The target, an ADP-ribosylation factor from flowering plants (Mesangiospermae), had this sequence: MGQAFRKLFDSVFGNAEMRVVMLGLDAAGKTTILYKLQIGEVLSTVPTIGFNMEKVQYKNVVFIVWDVGGQEKLRPLWRHYFNNTDGLIYVVDSLDRERIGKAKAEFQTIINDPFMLNSVILVFANKQDMKGAMTPREVCEGLGLLELKNRKWHIQGTCALKGDGLYEGLDWLASTLKETKNIGFSSFLNSF

The starting design was a minibinder of 63 residues: MSKRELLFFAYLGYLYWKRKGNEEAKETFRRMIILLKKVENEEETKRAEKRLEREIQYYLDNQ

Here is the predicted structure of the unmutated complex.
């Protein structure tokens, strides 16, 4: 890989590990998003613990993806993957007004998990190209995003099939995570 | 580099210079994305790779 390509990658993502979990109810479009980001090869894995997940890793960037709202008895196993997570992408099917309450319940449980309290939150209001879709504002209200305190979050309207909005969301996430890590470093230096 | 890898870097260029507020660069990488989606063979891929590398280097050097 040429020097120019490497320099650009490092300018966007930095050199520190960037671990992101992408979650949402089934059929929200998570797998389509993962493939459209084109960040690497998608591996489907079945952990020893029995729920399906997909993983992409390219250099220092890792995405781990699974459905929520299914077998609740498997929730304790999710903590293994929440550990060391820098960011959450929560994907909502904007056409699915019927399940926005369930999506909210799952979202609120995830973001209040002790291992996720410091995670940066990106919400994709997906399927914006579809007639009758909730607007990003309606999804924002439906998830209770406006009530969050002391959390870094952003909501982005997307159409995963076309790739619309995905790069805007990724840009916000990468830059926000870089700022968070720079603040931590400065804090350490100041304690001398 | 594969077409997939080139598209990835074209998108990175678009994101990076959009954040920097460089409209000329942002538009350049948007057009590279469109060009790369139309690439069909190894010869076109190699030409697109050289063009993309040149654009990335140019805008990195002129920040």
């Amino acid at each position: 890989m040429g020097q120019a390509f490497r320099k650009l990658f490092d300018s966007v993502f930095g050199n520190a590990e960037m671990r992101v979990v992408m979650l949402g109810l089934d059929a929200a479009g998570k797998t389509t998003i993962l493939y459209k980001l084109q960040i690497g090869e998608v591996l489907s894995t079945v952990p020893t613990i029995g729920f399906n997940m997909e993983k992409v890793q390219y250099k220092n960037v890792v995405f781990i993806v699974w459905d929520v709202g299914g077998q609740e008895k498997l929730r304790p196993l999710w903590r293994h993957y929440f550990n060391n997570t820098d960011g959450l992408i929560y994907v909502v099917d904007s056409l699915d007004r019927e399940r926005i309450g369930k999506a909210k319940a799952e979202f609120q449980t995830i973001i209040n998990d002790p291992f996720m309290l410091n995670s940066v939150i990106l919400v994709f209001a997906n399927k914006q190209d579809m007639k009758g879709a909730m607007t990003p504002r309606e999804v924002c209200e439906g998830l209770g995003l406006l009530e969050l305190k002391n959390r870094k979050w952003h909501i982005q309207g997307t159409c995963a099939l076309k790739g619309d909005g995905l790069y805007e969301g990724l840009d916000w996430l990468a830059s926000t995570l870089k700022e968070t890590k720079n603040i931590g470093f400065s804090s350490f230096l100041n304690s001398f | 580099m594969s077409k997939r890898e080139l598209l990835f870097f074209a998108y990175l260029g678009y994101l990076y210079w959009k954040r920097k507020g460089n409209e000329e660069a942002k538009e350049t990488f948007r057009r590279m994305i469109i060009l790369l989606k139309k690439v069909e063979n190894e010869e076109e891929t190699k030409r697109a790779e050289k063009r993309l590398e040149r654009e990335i280097q140019y805008y990195l050097d002129n920040q």

The site centred on the target's N-terminal helix, with its greasy face of Phe5, Leu8, Phe9, Val12 and Phe13. It also took in the stretch around target Ile39 and a later helix carrying Tyr167, Glu168 and Asp171. The binder met it with its first and third helices. All structures and binding effects described here were inferred by computation, and none was observed experimentally.

The first mutant changed binder glutamate 5 to glutamine, which probably left the binder holding the target less tightly. Glu5, on the first helix, had only grazed target Tyr58, and the mutant could not be placed reliably. So marginal a contact does not explain the loss.

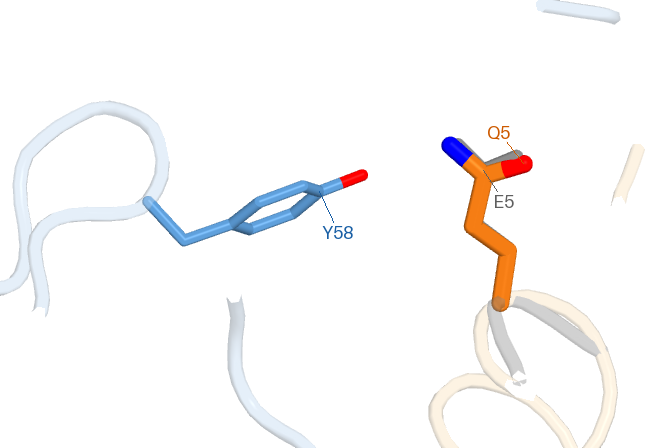
Glutamate 5 to glutamine, overlaid on the earlier pose near target Tyr58, with the old side chain gray, the new one orange and target residues blue. Throughout, dashed lines are the polar contacts of just the one model drawn; a bond that most other predictions lack is treated as absent in the text.

The predicted outcome of binder tyrosine 11 to arginine was no real change in binding. Both side chains lay against target Tyr167, so arginine's long aliphatic stem could presumably stand in for the ring. The starting sequence remained the working design.

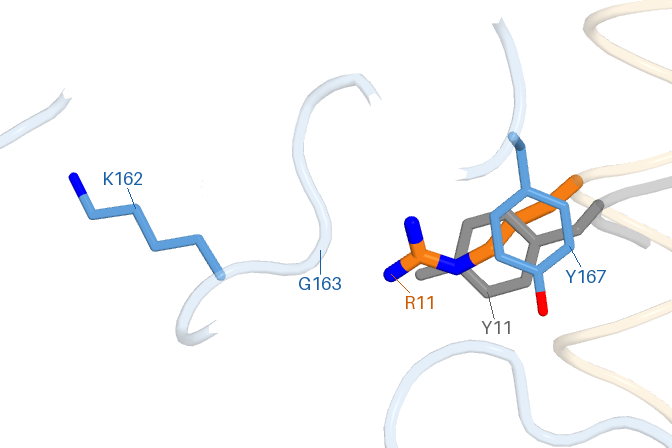
Tyrosine 11 to arginine, with target Lys162, Gly163 and Tyr167.

The mutant combining binder arginine 4 to tryptophan and phenylalanine 8 to serine was predicted to bind far worse, with no dependable model of the complex. Arg4 had made a salt bridge to target Glu41 and a hydrogen bond to the Gly40 backbone, while Phe8 had nestled among target Phe9, Gln38, Ile39 and Tyr58. Losing either the charge or the ring could have been responsible.

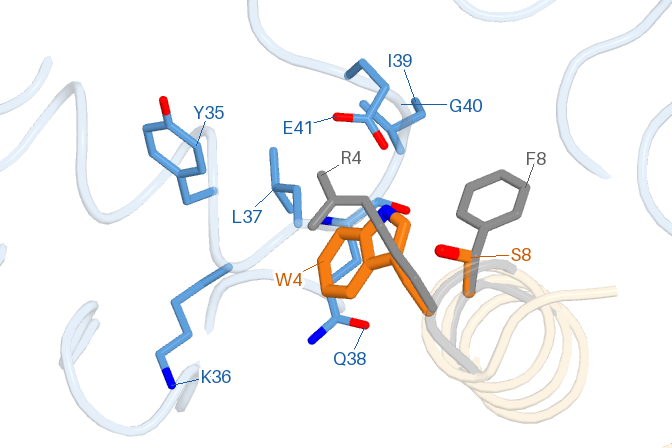
Arginine 4 to tryptophan and phenylalanine 8 to serine, overlaid on the earlier pose along target Tyr35 to Glu41.

Changing binder glutamate 5 to glutamine, tyrosine 11 to arginine, glycine 13 to alanine and glutamate 43 to lysine together probably tightened binding. Gln5 now rested on target Ile39, and Arg11 kept Tyr167 while hydrogen bonding to the target's Gly163 backbone. Ala13 only brushed target Leu8, and position 43 made no lasting contact, though alanine generally stabilizes a helix better than glycine. Neither Gln5 nor Arg11 had helped alone, and no single substitution can take the credit. All four entered the working design.

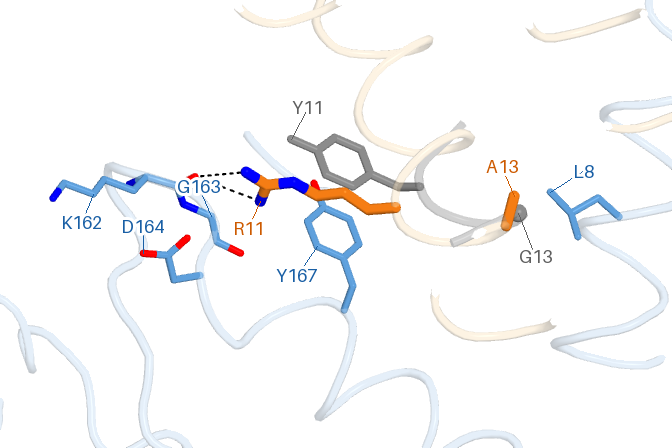
Tyrosine 11 to arginine and glycine 13 to alanine, with target Leu8, Lys162, Gly163, Asp164 and Tyr167.

The computed outcome of binder arginine 4 to lysine, leucine 15 to isoleucine, tyrosine 16 to leucine and lysine 43 to glutamate was a large loss of binding. In the working design, Arg4 lay on target Tyr35, Leu15 on Tyr167 and Glu168, and Tyr16 across Leu8, Ser11 and Val12. The three substitutions at the interface were fairly conservative, yet the mutant had no convincing pose, and the cause cannot be singled out.

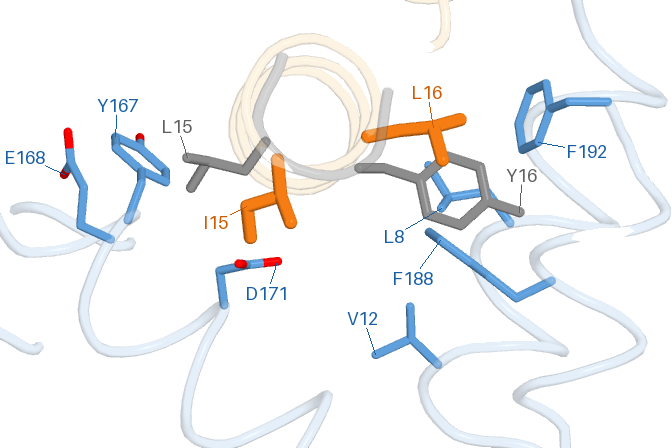
Leucine 15 to isoleucine and tyrosine 16 to leucine, with target residues including Leu8, Val12, Tyr167 and Glu168.

The mutant carrying binder tyrosine 16 to leucine, tryptophan 17 to phenylalanine, isoleucine 34 to lysine and glutamine 57 to isoleucine was expected to bind worse. Leu16 reached only target Val12, and Phe17 lost the tryptophan's hold on Leu8. Ile57 still touched target Ala4, and position 34 stayed outside the interface. The smaller side chains plausibly covered the target's N-terminal helix less well, although Arg11 also lost its backbone hydrogen bond.

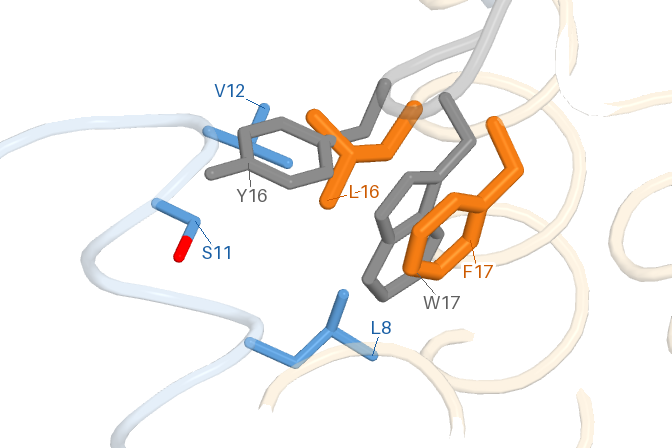
Tyrosine 16 to leucine and tryptophan 17 to phenylalanine, with target Leu8, Ser11 and Val12.

Binder glutamate 55 to arginine with tyrosine 59 to histidine probably strengthened binding. Neither position, both on the third helix, touched the target consistently before or after. Binder Phe8 picked up target Leu37, but any link was indirect, and the contacts do not really explain the gain. Both substitutions joined the working design.

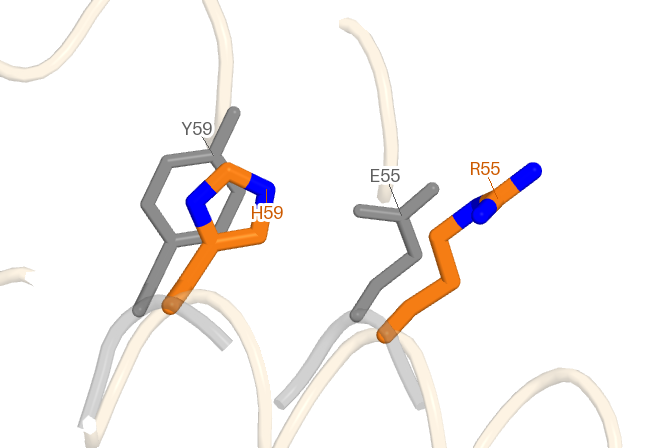
Glutamate 55 to arginine and tyrosine 59 to histidine, with no target residue near enough to draw.

The outcome of binder phenylalanine 8 to histidine was a steep fall in predicted binding. Phe8 had sat among target Leu37, Ile39 and Tyr167, and the mutant found no settled position. Histidine keeps a ring but brings polar nitrogens, which likely suit these hydrophobic neighbours poorly.

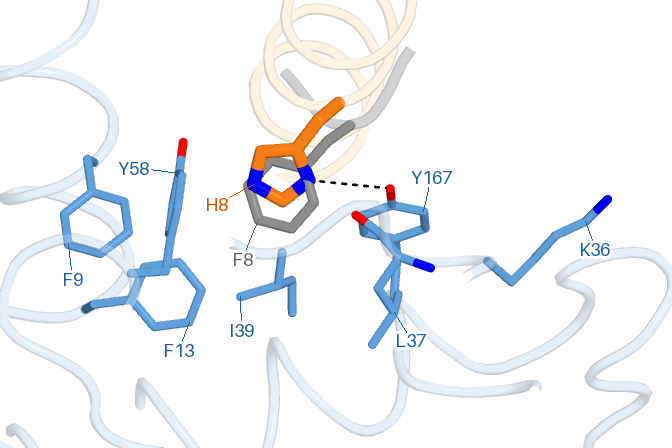
Phenylalanine 8 to histidine, with target residues including Leu37, Ile39 and Tyr167.

The mutant pairing binder phenylalanine 9 to glutamate with tyrosine 16 to glutamine bound far worse in the prediction and could not be docked with confidence. Binder Phe9 had pressed against target Met1, Phe5 and Ile39, and Tyr16 against Leu8, Ser11 and Val12. Both substitutions put polar groups onto largely nonpolar surface, and burying a carboxylate is usually costly, but their effects were not separated.

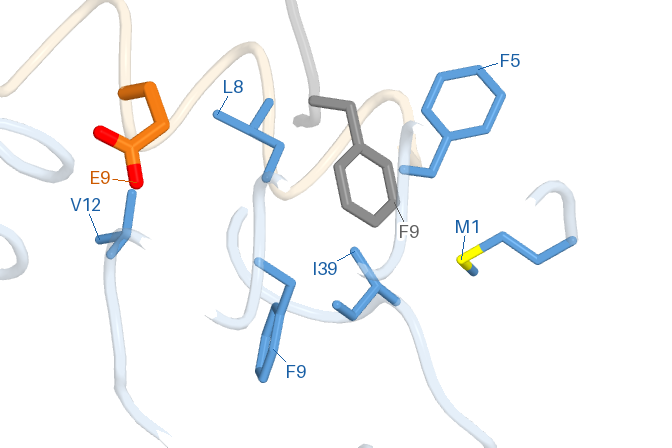
Phenylalanine 9 to glutamate, overlaid on the earlier pose among target residues including Met1, Phe5 and Ile39.

Binder phenylalanine 9 to valine probably weakened binding greatly, and again no trustworthy pose emerged. Valine is hydrophobic but short, so it presumably could not bridge target Met1, Phe5 and Ile39 as the ring had. Size seemed to matter here as well as greasiness.

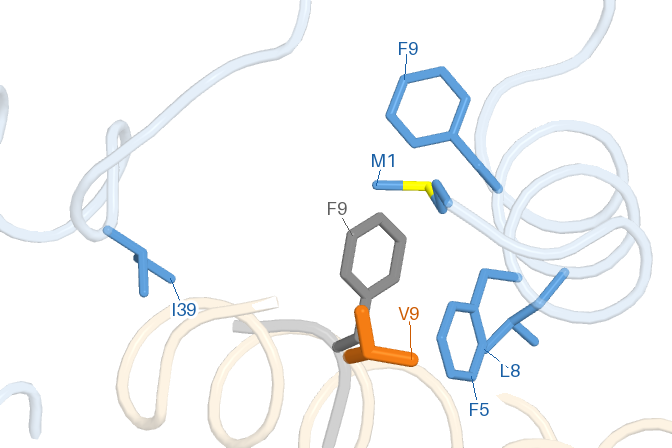
Phenylalanine 9 to valine, with target Met1, Phe5, Leu8, Phe9 and Ile39.

The modelled outcome of binder isoleucine 56 to arginine was a large loss of binding, with the complex left undefined. From the third helix, Ile56 had fitted against target Ala4, Phe5 and Leu8. A long, charged side chain would likely find neither room nor a partner on that nonpolar patch.

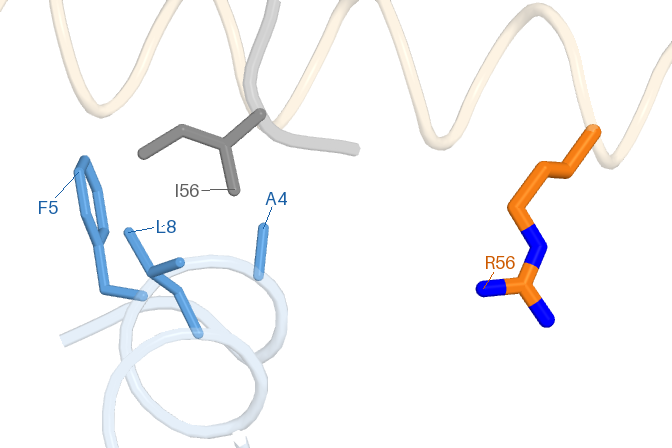
Isoleucine 56 to arginine, overlaid on the earlier pose beside target Ala4, Phe5 and Leu8.

The mutant with binder phenylalanine 8 to methionine and glutamine 57 to tryptophan was predicted to bind worse. Met8 kept target Ile39 but traded Leu37 and Tyr167 for Phe9, Gln38 and Tyr58, while Trp57 added target Gln3 to the existing Ala4 contact. Nearby, binder Arg4 left target Tyr35 for the Gly40 backbone, and Gln5 lost a hydrogen bond to the Ile39 backbone. The new contacts apparently did not repay this rearrangement, whichever substitution caused it.

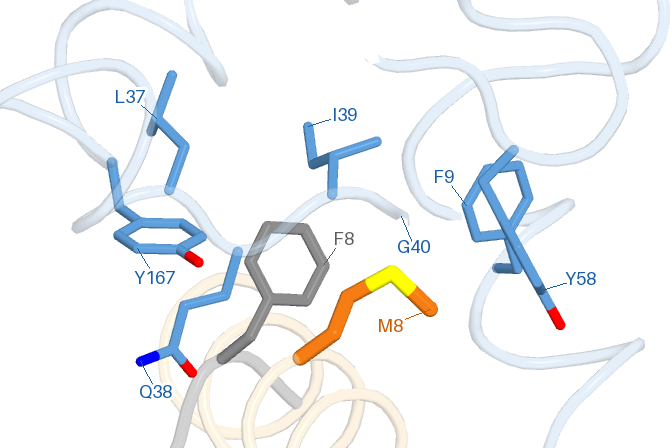
Phenylalanine 8 to methionine, with target residues including Phe9, Leu37, Gln38, Ile39, Tyr58 and Tyr167.

Binder leucine 52 to tyrosine probably left binding much weaker. Leu52, on the third helix, had leaned on target Phe5, and the mutant gave no credible arrangement of the two chains. The larger, rigid ring and its hydroxyl may not have fitted there.

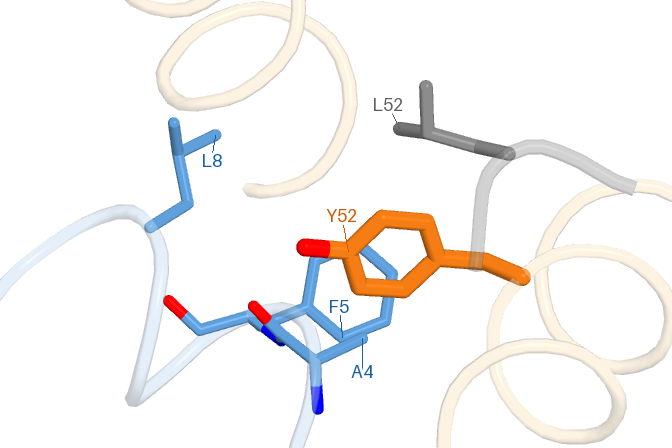
Leucine 52 to tyrosine, overlaid on the earlier pose beside target Ala4, Phe5 and Leu8.

The predicted outcome of binder leucine 15 to alanine was a large gain in binding. Ala15 still touched target Tyr167 and Glu168, while binder Arg19, a turn away, gained packing against target Asp171 and gave up a hydrogen bond to Ser175. A methyl group may have let the two helices sit together more comfortably than a branched side chain did. Ala15 was carried into the working design.

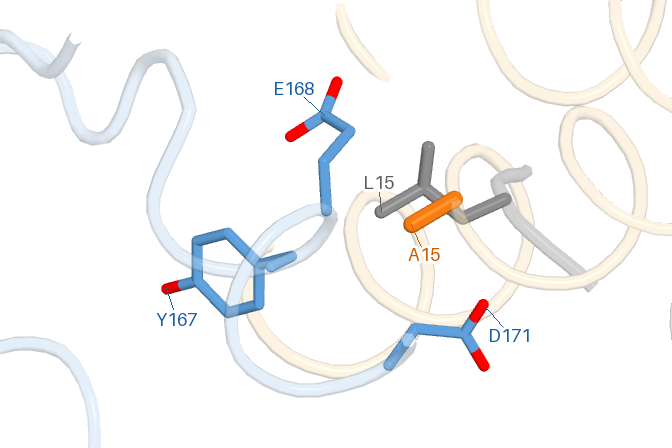
Leucine 15 to alanine, with target Tyr167, Glu168 and Asp171.

The binder phenylalanine 8 to isoleucine mutant was expected to bind about as well. Ile8 retained only target Ile39, but binder Leu6 gained target Phe5, and binder Leu12 shifted from target Leu8 and Val12 to Tyr167. An aromatic ring therefore seemed dispensable, perhaps because the neighbours adjusted. The working design kept Phe8.

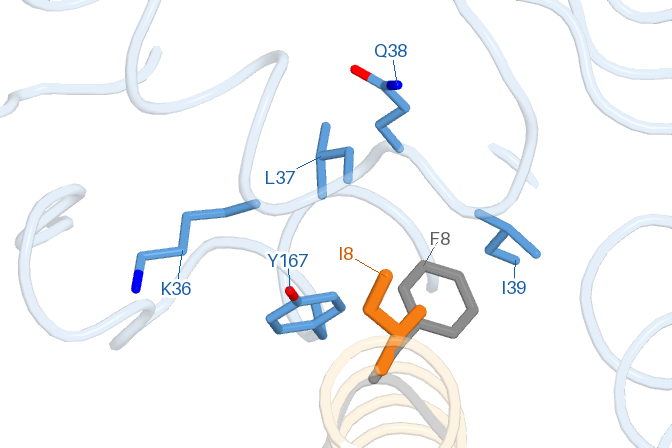
Phenylalanine 8 to isoleucine, with target Lys36 to Ile39 and Tyr167.

The best design overall was thus the one that introduced Ala15, which also carried Gln5, Arg11, Ala13, Lys43, Arg55 and His59. It was predicted to bind far better than the start, through a confidently modelled interface, and its sequence was: MSKRQLLFFARLAYAYWKRKGNEEAKETFRRMIILLKKVENEKETKRAEKRLERRIQYHLDNQ

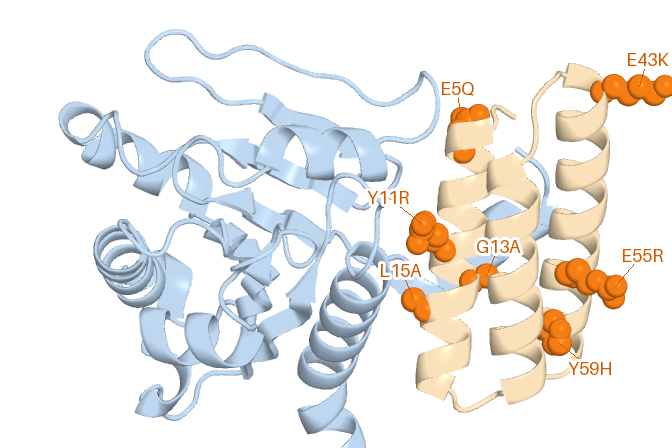
The final complex, with the target pale blue, the binder pale orange and side chains that differ from the start as orange spheres.

For this target, the predictions favored a close hydrophobic fit around the N-terminal helix. That meant a large ring at binder position 9, with Leu52 and Ile56 also against target Phe5. Binder Leu12, Tyr16 and Trp17 covered the surface around target Leu8 and Val12, though the latter two were only changed alongside other substitutions. Position 8 needed a nonpolar side chain against target Ile39, either phenylalanine or isoleucine, and position 15 did best with a small one facing target Tyr167 and Glu168.

At the rim, the favored model used arginines, though their individual worth was not established. Binder Arg4 hydrogen bonded to the backbone of target Tyr35 and Gln38, while Arg11 and Arg19 formed salt bridges with target Asp164 and Asp171, respectively. The predictions argued against polar or charged side chains at binder positions 8 and 56, shrinking position 9, and bulk at positions 15 and 52.